# Designing a minibinder for a phage tail assembly protein

The target is a phage tail assembly protein from Parasphingorhabdus sp.

Target sequence: MADTEYVLLHPVTVTFKNQQGEREESIDKVSIREPRGKDMRALNNVHGDIAMSMEMVERLTNLDRVFVDEMHAADLAGIGEIIEGFMVPGKLTG

Starting binder: SKEEIYERYREKKEKKAEERLEEAGSELLKRILMAAFKFNLLIGLILANGDDESVAVLEALIAAD

In silico complex, binder last:
């Protein structure tokens, strides 16, 4: 099991609306799993380097896109470092 | 300077990307690694032009193993 937890420097709060009103959802950490071949295959049809990277973050954190769209650049950098570590061919990273 | 800090970050990311691309066994993985590299450069540029906290994060990323 190689899910990696990353504590956000800037917690994210998102407001969801429904017919009953609004609710807020907040996160202060994310759980990042290692990519699988199916995750990489899903990116084959994603156009644009930024879009590909954001899709990978969404898939590996299992977060709704609205949370990823609100993340601070510093936290995206931290998550990106972890994801890059998973992309080392032939090696397991912790 | 901000330009100097960003350039150091870019050089570190280029070296890492070259190493990972040499090890990549498939074209799909190479595309994903290049996408990640370009995304990281954009983030680095944003951090380099941000407040003191953002610059400190960028300096820490440069120093990380």
């Amino acid at each position: 099991m190689a899910d990696t937890e990353y504590v956000l420097l800037h917690p994210v709060t998102v407001t969801f609306k429904n017919q009953q009103g609004e609710r807020e959802e907040s996160i202060d950490k994310v759980s990042i799993r290692e990519p699988r071949g199916k995750d990489m295959r899903a990116l084959n049809n994603v156009h644009g380097d930024i879009a590909m990277s954001m899709e990978m973050v969404e898939r590996l954190t299992n977060l709704d896109r609205v949370f990823v769209d609100e993340m601070h650049a510093a936290d995206l950098a931290g998550i990106g470092e972890i994801i890059e570590g998973f992309m080392v061919p032939g090696k397991l990273t912790g | 300077s901000k330009e100097e800090i960003y350039e150091r970050y870019r050089e570190k990311k280029e070296k890492k990307a070259e190493e990972r691309l040499e090890e990549a066994g498939s074209e799909l993985l190479k595309r994903i690694l290049m996408a990640a590299f370009k995304f990281n450069l954009l983030i680095g540029l944003i951090l380099a032009n941000g407040d003191d906290e953002s610059v400190a994060v960028l300096e820490a990323l440069i120093a990380a193993d």

All structures and outcomes here are computed predictions, untested by experiment.

## Leu47→Met

What does methionine do at binder position 47?

Computed binding goes up, and this mutant becomes the incumbent, the design on which further swaps are made. Leu47, on helix 2, touches target Ala73 and Ala74. Methionine also reaches target Ala77, suggesting that its longer, flexible chain covers this alanine patch better.

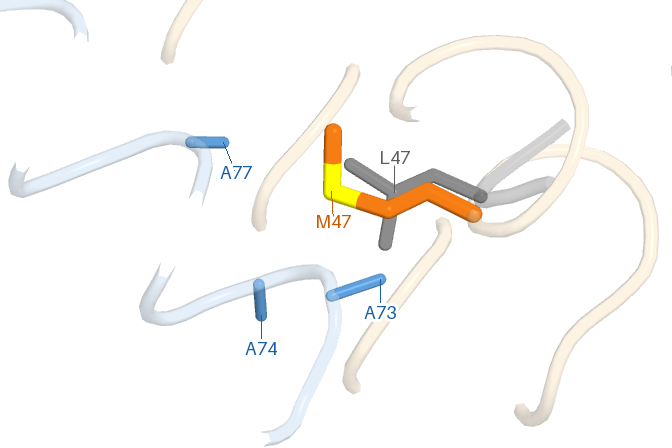
Leu47→Met near target Ala73, Ala74 and Ala77, with the old side chain gray, the new one orange and target residues blue. In every panel, a dashed line is a polar contact in that particular model; only those that persist from model to model count as bonds in the text.

## Leu28→Arg

Can arginine replace the binder's Leu28?

The swap is computed to be strongly unfavorable. Leucine rests against target Met40 and Asn44, but the mutant cannot be placed reliably, so the cause is unclear.

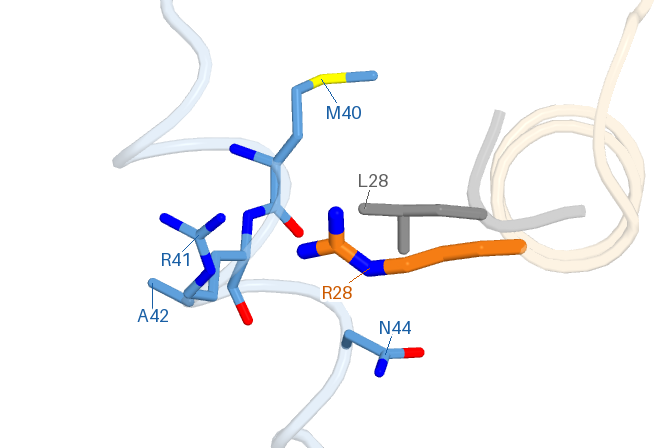
Leu28→Arg overlaid on the earlier pose, near target Met40, Arg41 and Asn44.

## Asp51→Ser and Leu61→Arg

What if a binder loop and helix 3 change together?

Computed binding goes down sharply. Asp51 has no stable target partner, while Leu61 touches target Glu81. With no dependable model of the new complex, neither swap can be singled out.

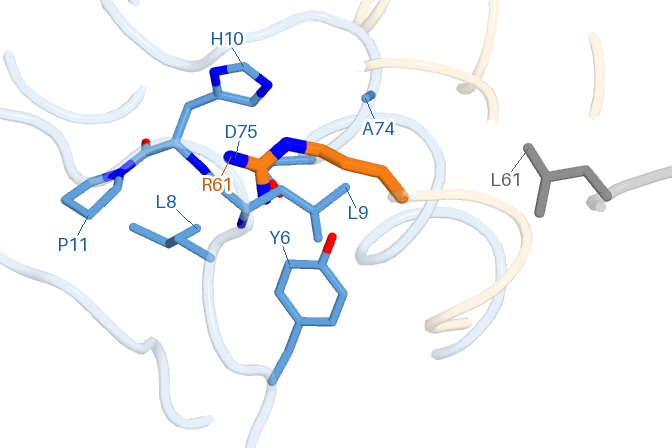
Leu61→Arg overlaid on the earlier pose, near target Tyr6, Leu9 and Ala74.

## Leu33→Asp, Ile43→Val, Met47→Leu and Ser54→His

How do these four swaps fare?

They are computed to be very unfavorable, and the binder's placement becomes uncertain. Plausible costs include a charge beside target Met87 and shorter reach from binder positions 43 and 47 toward the alanine patch. Ser54 only grazes target His72.

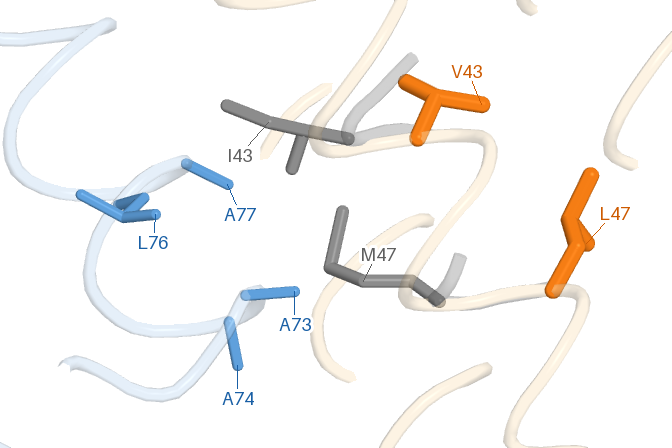
Met47→Leu and Ile43→Val overlaid on the earlier pose, near target Ala73, Ala74, Leu76 and Ala77.

## Lys16→Arg, Leu29→Glu, Ala36→Leu and Ile43→Leu

What comes of this set across helices 1 and 2?

Computed binding goes up greatly, giving a new incumbent. Unlike the lysine, Arg16 forms salt bridges with target Glu81 and Glu84. Leu36 reaches target Glu84 and Glu29 rests on target Met40, where their predecessors made only glancing contacts. Leu43 keeps isoleucine's partners. Charge pairing and fuller packing may both contribute, but no swap is isolated.

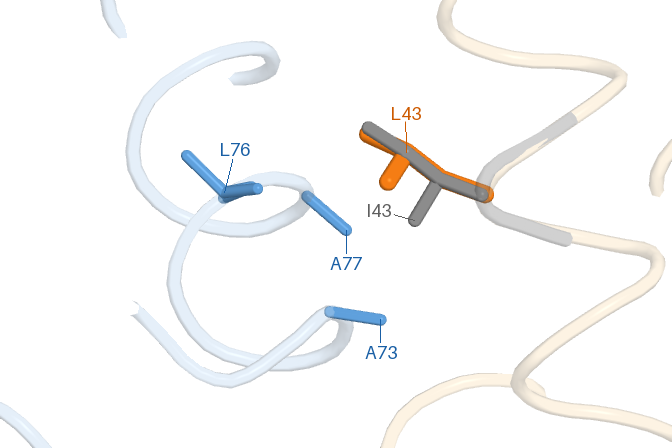
Ile43→Leu beside target Ala73, Leu76 and Ala77.

## Arg20→Tyr and Arg31→Gln

What happens when two binder arginines become neutral?

The pair is computed to be unfavorable. Tyr20 preserves a hydrogen bond to the backbone of target Glu84, but Gln31 loses arginine's hydrogen bonds to target Asn44 and Val46. That loss seems the likelier cause.

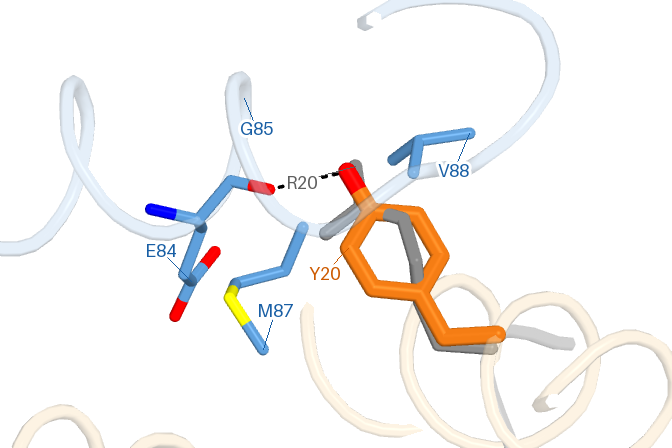
Arg20→Tyr beside target Glu84, Met87 and Val88.

## Leu28→Gln and Ile32→Leu

How does the start of helix 2 take these swaps?

Computed binding goes down steeply. Gln28 loses touch with target Asn44, and Leu32 trades target Met52 for Met56. Binder Arg16, Arg20 and Arg31 also lose polar contacts, so the disturbance appears to spread.

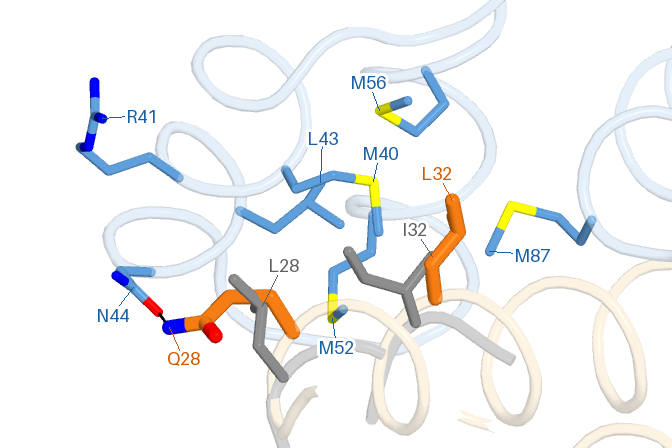
Ile32→Leu and Leu28→Gln near target Met40, Asn44, Met52 and Met56.

## Arg16→His, Arg31→Tyr, Ala35→Arg and Phe39→Met

What follows from replacing these four contact residues?

The result is computed to be highly unfavorable, with no trustworthy bound arrangement. Ala35 sits against target Asp49 and Met52, where arginine may not fit. Removing the polar contacts of binder Arg16 and Arg31, or the ring of Phe39, could also matter.

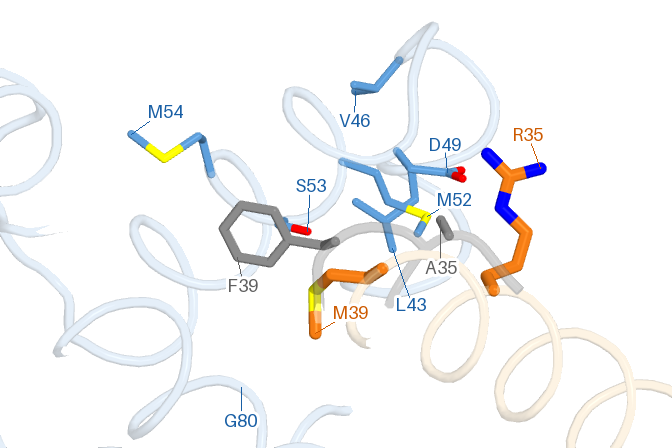
Phe39→Met and Ala35→Arg near target Asp49, Met52, Ser53 and Met54.

## Arg20→Asn and Leu28→Trp

What if binder position 20 shrinks while 28 grows?

Computed binding goes far down. Trp28 finds no partners beyond leucine's, and Asn20 bonds to the side chain of target Glu84 instead of its backbone. Binder Lys13 loses its salt bridge to that glutamate, and Arg31 its bond to the backbone of target Asn44, which may explain part of the drop.

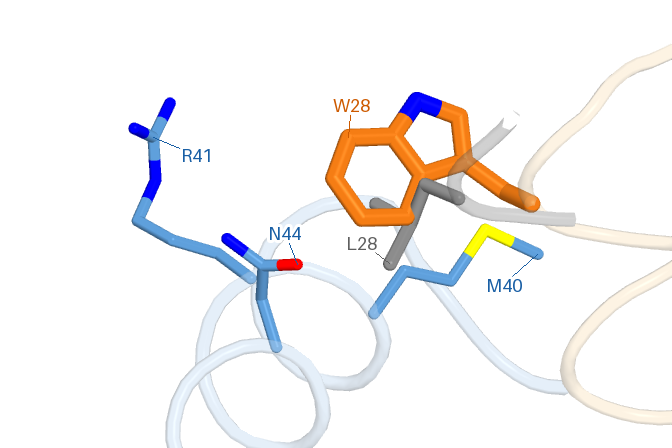
Leu28→Trp beside target Met40, Arg41 and Asn44.

## Ile32→Val and Ser54→Asp

Do a smaller side chain and an added acid matter?

Computed binding is about unchanged, and the incumbent stays. Val32 keeps target Met40, Leu43 and Met87 while exchanging Met52 for Met56. Leu32 made the same exchange, so that alone is unlikely to explain the earlier drop. Binder position 54 still just brushes target His72.

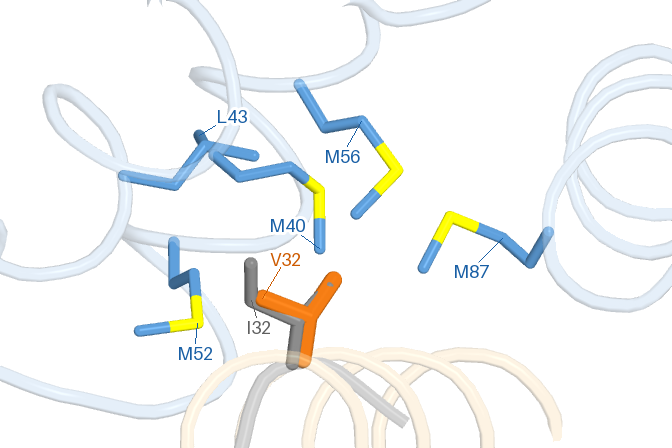
Ile32→Val among target Met40, Leu43, Met52, Met56 and Met87.

## Arg20→Asn, Glu29→Gly, Ala35→Val and Leu43→Phe

How do two smaller and two larger residues combine?

They are computed to be strongly unfavorable, leaving the docking unresolved. Val35 may crowd target Asp49 and Met52, and Phe43 the patch around target Leu76. Glycine could also loosen helix 2, while Asn20 lacks arginine's reach.

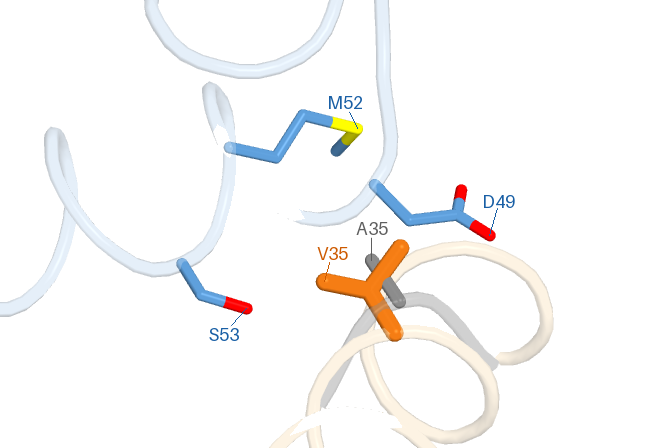
Ala35→Val near target Asp49, Met52 and Ser53.

## Asn40→Leu and Leu61→Arg

What does Arg61 do alongside a leucine at binder position 40?

Computed binding goes up, and both swaps enter the incumbent. Leu40 gives up a hydrogen bond to target Glu84 to lie against Ala77, Gly80 and Glu81. Arg61 leaves target Glu81 and hydrogen bonds to target Tyr6 and the Ala74 backbone. Nonpolar packing and longer polar reach may both help. Since Arg61 fared badly with Asp51→Ser, its effect cannot be judged apart from its companions.

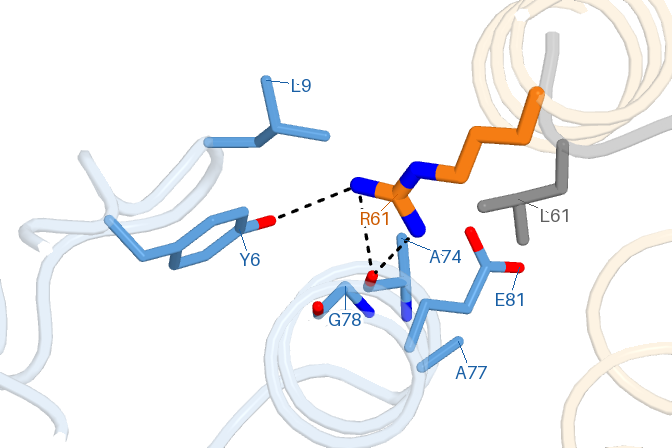
Leu61→Arg near target Tyr6, Ala74 and Glu81.

## Glu19→Asp, Leu42→Gln, Met47→Asp and Glu53→Lys

How does this more polar mutant perform?

It is computed to be very unfavorable. Gln42 still meets target Ile50, and Asp47 adds a bond to the backbone of target Ala74, but stripping water from polar groups at these nonpolar spots is probably costly. Lys53 reaches target Leu9, Asp19 stays out of contact, and Arg61 loses target Tyr6.

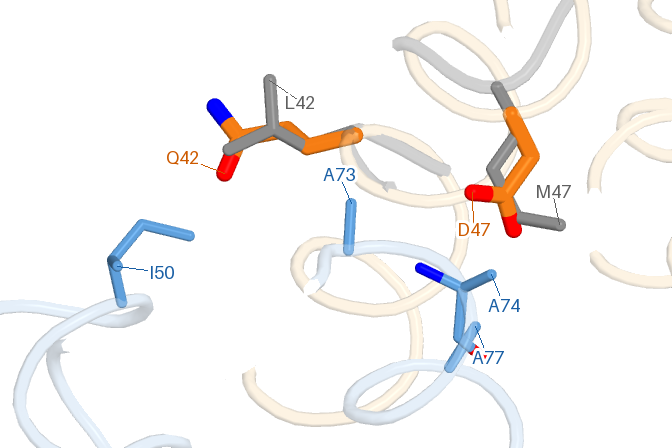
Met47→Asp and Leu42→Gln near target Ile50, Ala73, Ala74 and Ala77.

## Ala24→Ser and Met47→Leu

What if Leu47 returns, together with a loop serine?

Computed binding goes down. Binder position 24 has no lasting target contact either way, and Leu47 keeps target Ala74 while adding Ala73. The contacts do not explain the decline, though it agrees with the earlier preference for methionine.

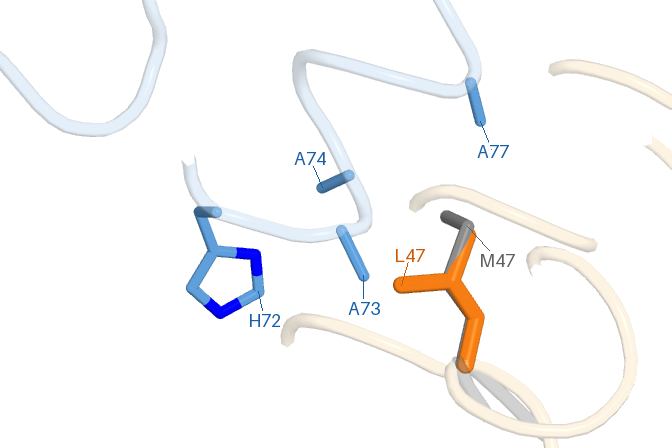
Met47→Leu beside target Ala73, Ala74 and Ala77.

## Leu28→Arg and Ser54→Asp

How does Arg28 fare in this incumbent, paired with Asp54?

Computed binding holds roughly level, and neither swap is kept. Arg28 retains leucine's partners and bonds to the backbone of target Gly94, perhaps offset by repulsion from target Arg41. Asp54 remains peripheral. The earlier penalty for Arg28 apparently depends on the surrounding sequence.

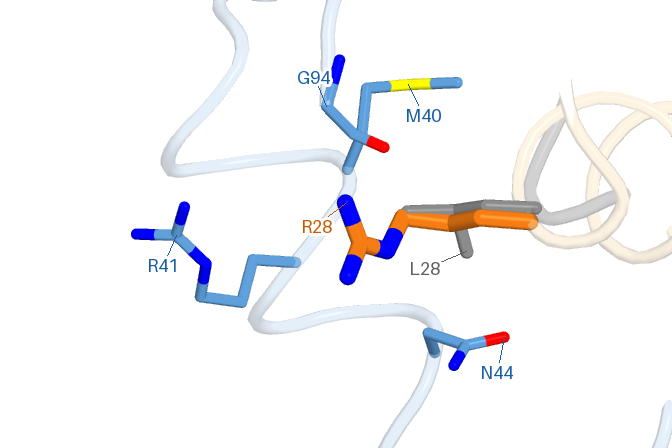
Leu28→Arg near target Met40, Arg41, Asn44 and Gly94.

## Glu22→Trp, Arg31→Ser, Ile32→Trp and Arg61→Ile

What results from adding two tryptophans and removing two arginines?

Computed binding goes down a long way. Trp22 makes no steady contact, while Trp32 extends to target Pro35, Asp39 and Leu60. Both arginines' hydrogen bonds vanish, however, and binder Leu28, Leu36 and Leu40 lose some packing. These losses may outweigh the broader contact.

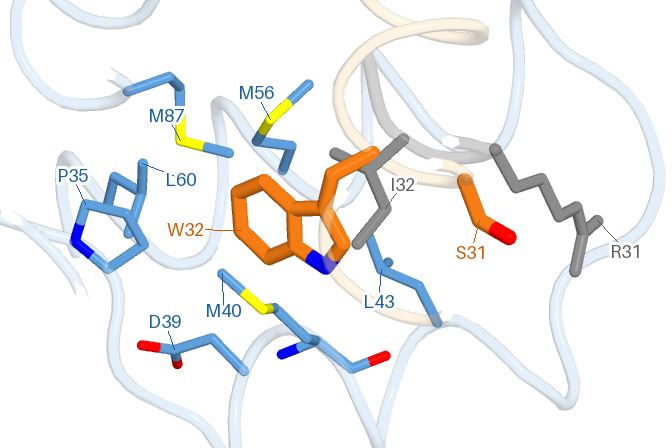
Ile32→Trp and Arg31→Ser near target Pro35, Asp39, Met40 and Leu60.

## Ile32→Val and Leu42→Val

Can valine serve at both helix 2 positions?

The pair is computed to be about neutral, so the incumbent stands. Val32 keeps isoleucine's partners and adds target Met52, while Val42 draws back from target Ile50, suggesting that close contact there is dispensable.

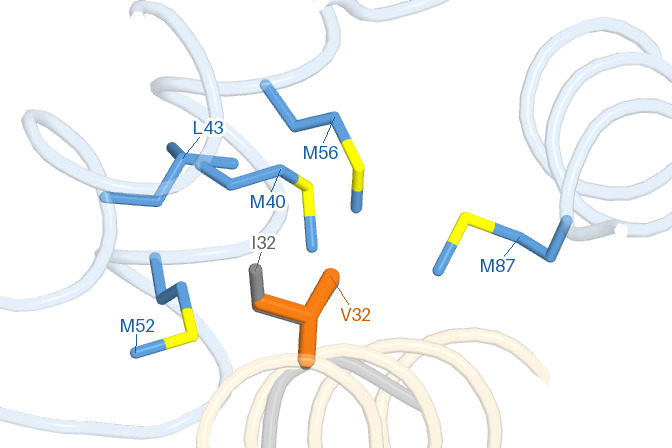
Ile32→Val among target Met40, Leu43, Met52, Met56 and Met87.

## The resulting design

Which design comes out best?

It is the incumbent carrying Lys16→Arg, Leu29→Glu, Ala36→Leu, Asn40→Leu, Ile43→Leu, Leu47→Met and Leu61→Arg. Its interface is confidently modelled, and its computed binding is far above the starting binder's.

Final sequence: SKEEIYERYREKKEKRAEERLEEAGSELEKRILMALFKFLLLLGLIMANGDDESVAVLEARIAAD

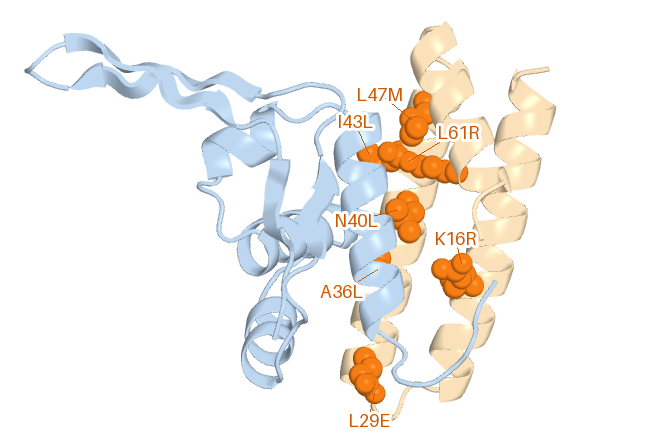
The final complex, with the target pale blue, the binder pale orange and changed side chains as orange spheres.

## What does this target want from a binder?

The predictions favor a largely nonpolar face on helix 2. Binder position 32 suits isoleucine or valine against target Met40, Leu43, Met56 and Met87. Small Ala35 and aromatic Phe39 lie around target Met52 to Met54, although both were changed only in combinations. Leucines at 36, 40 and 43 and methionine at 47 cover the target from Ala73 to Glu84, with only methionine's benefit shown by a single swap.

Around that face, the predictions favor long hydrogen bond donors. Binder Lys13, Arg16 and Arg20 face the acidic patch at target Glu81 and Glu84, Arg31 reaches target Asn44 and Val46, and Arg61 reaches target Tyr6 and Ala74.

The changes to avoid, judging from combined swaps, are extra bulk at binder position 35, aromatic rings at 32 or 43, polar groups at 33, 42 or 47, and the loss of Arg20 or Arg31.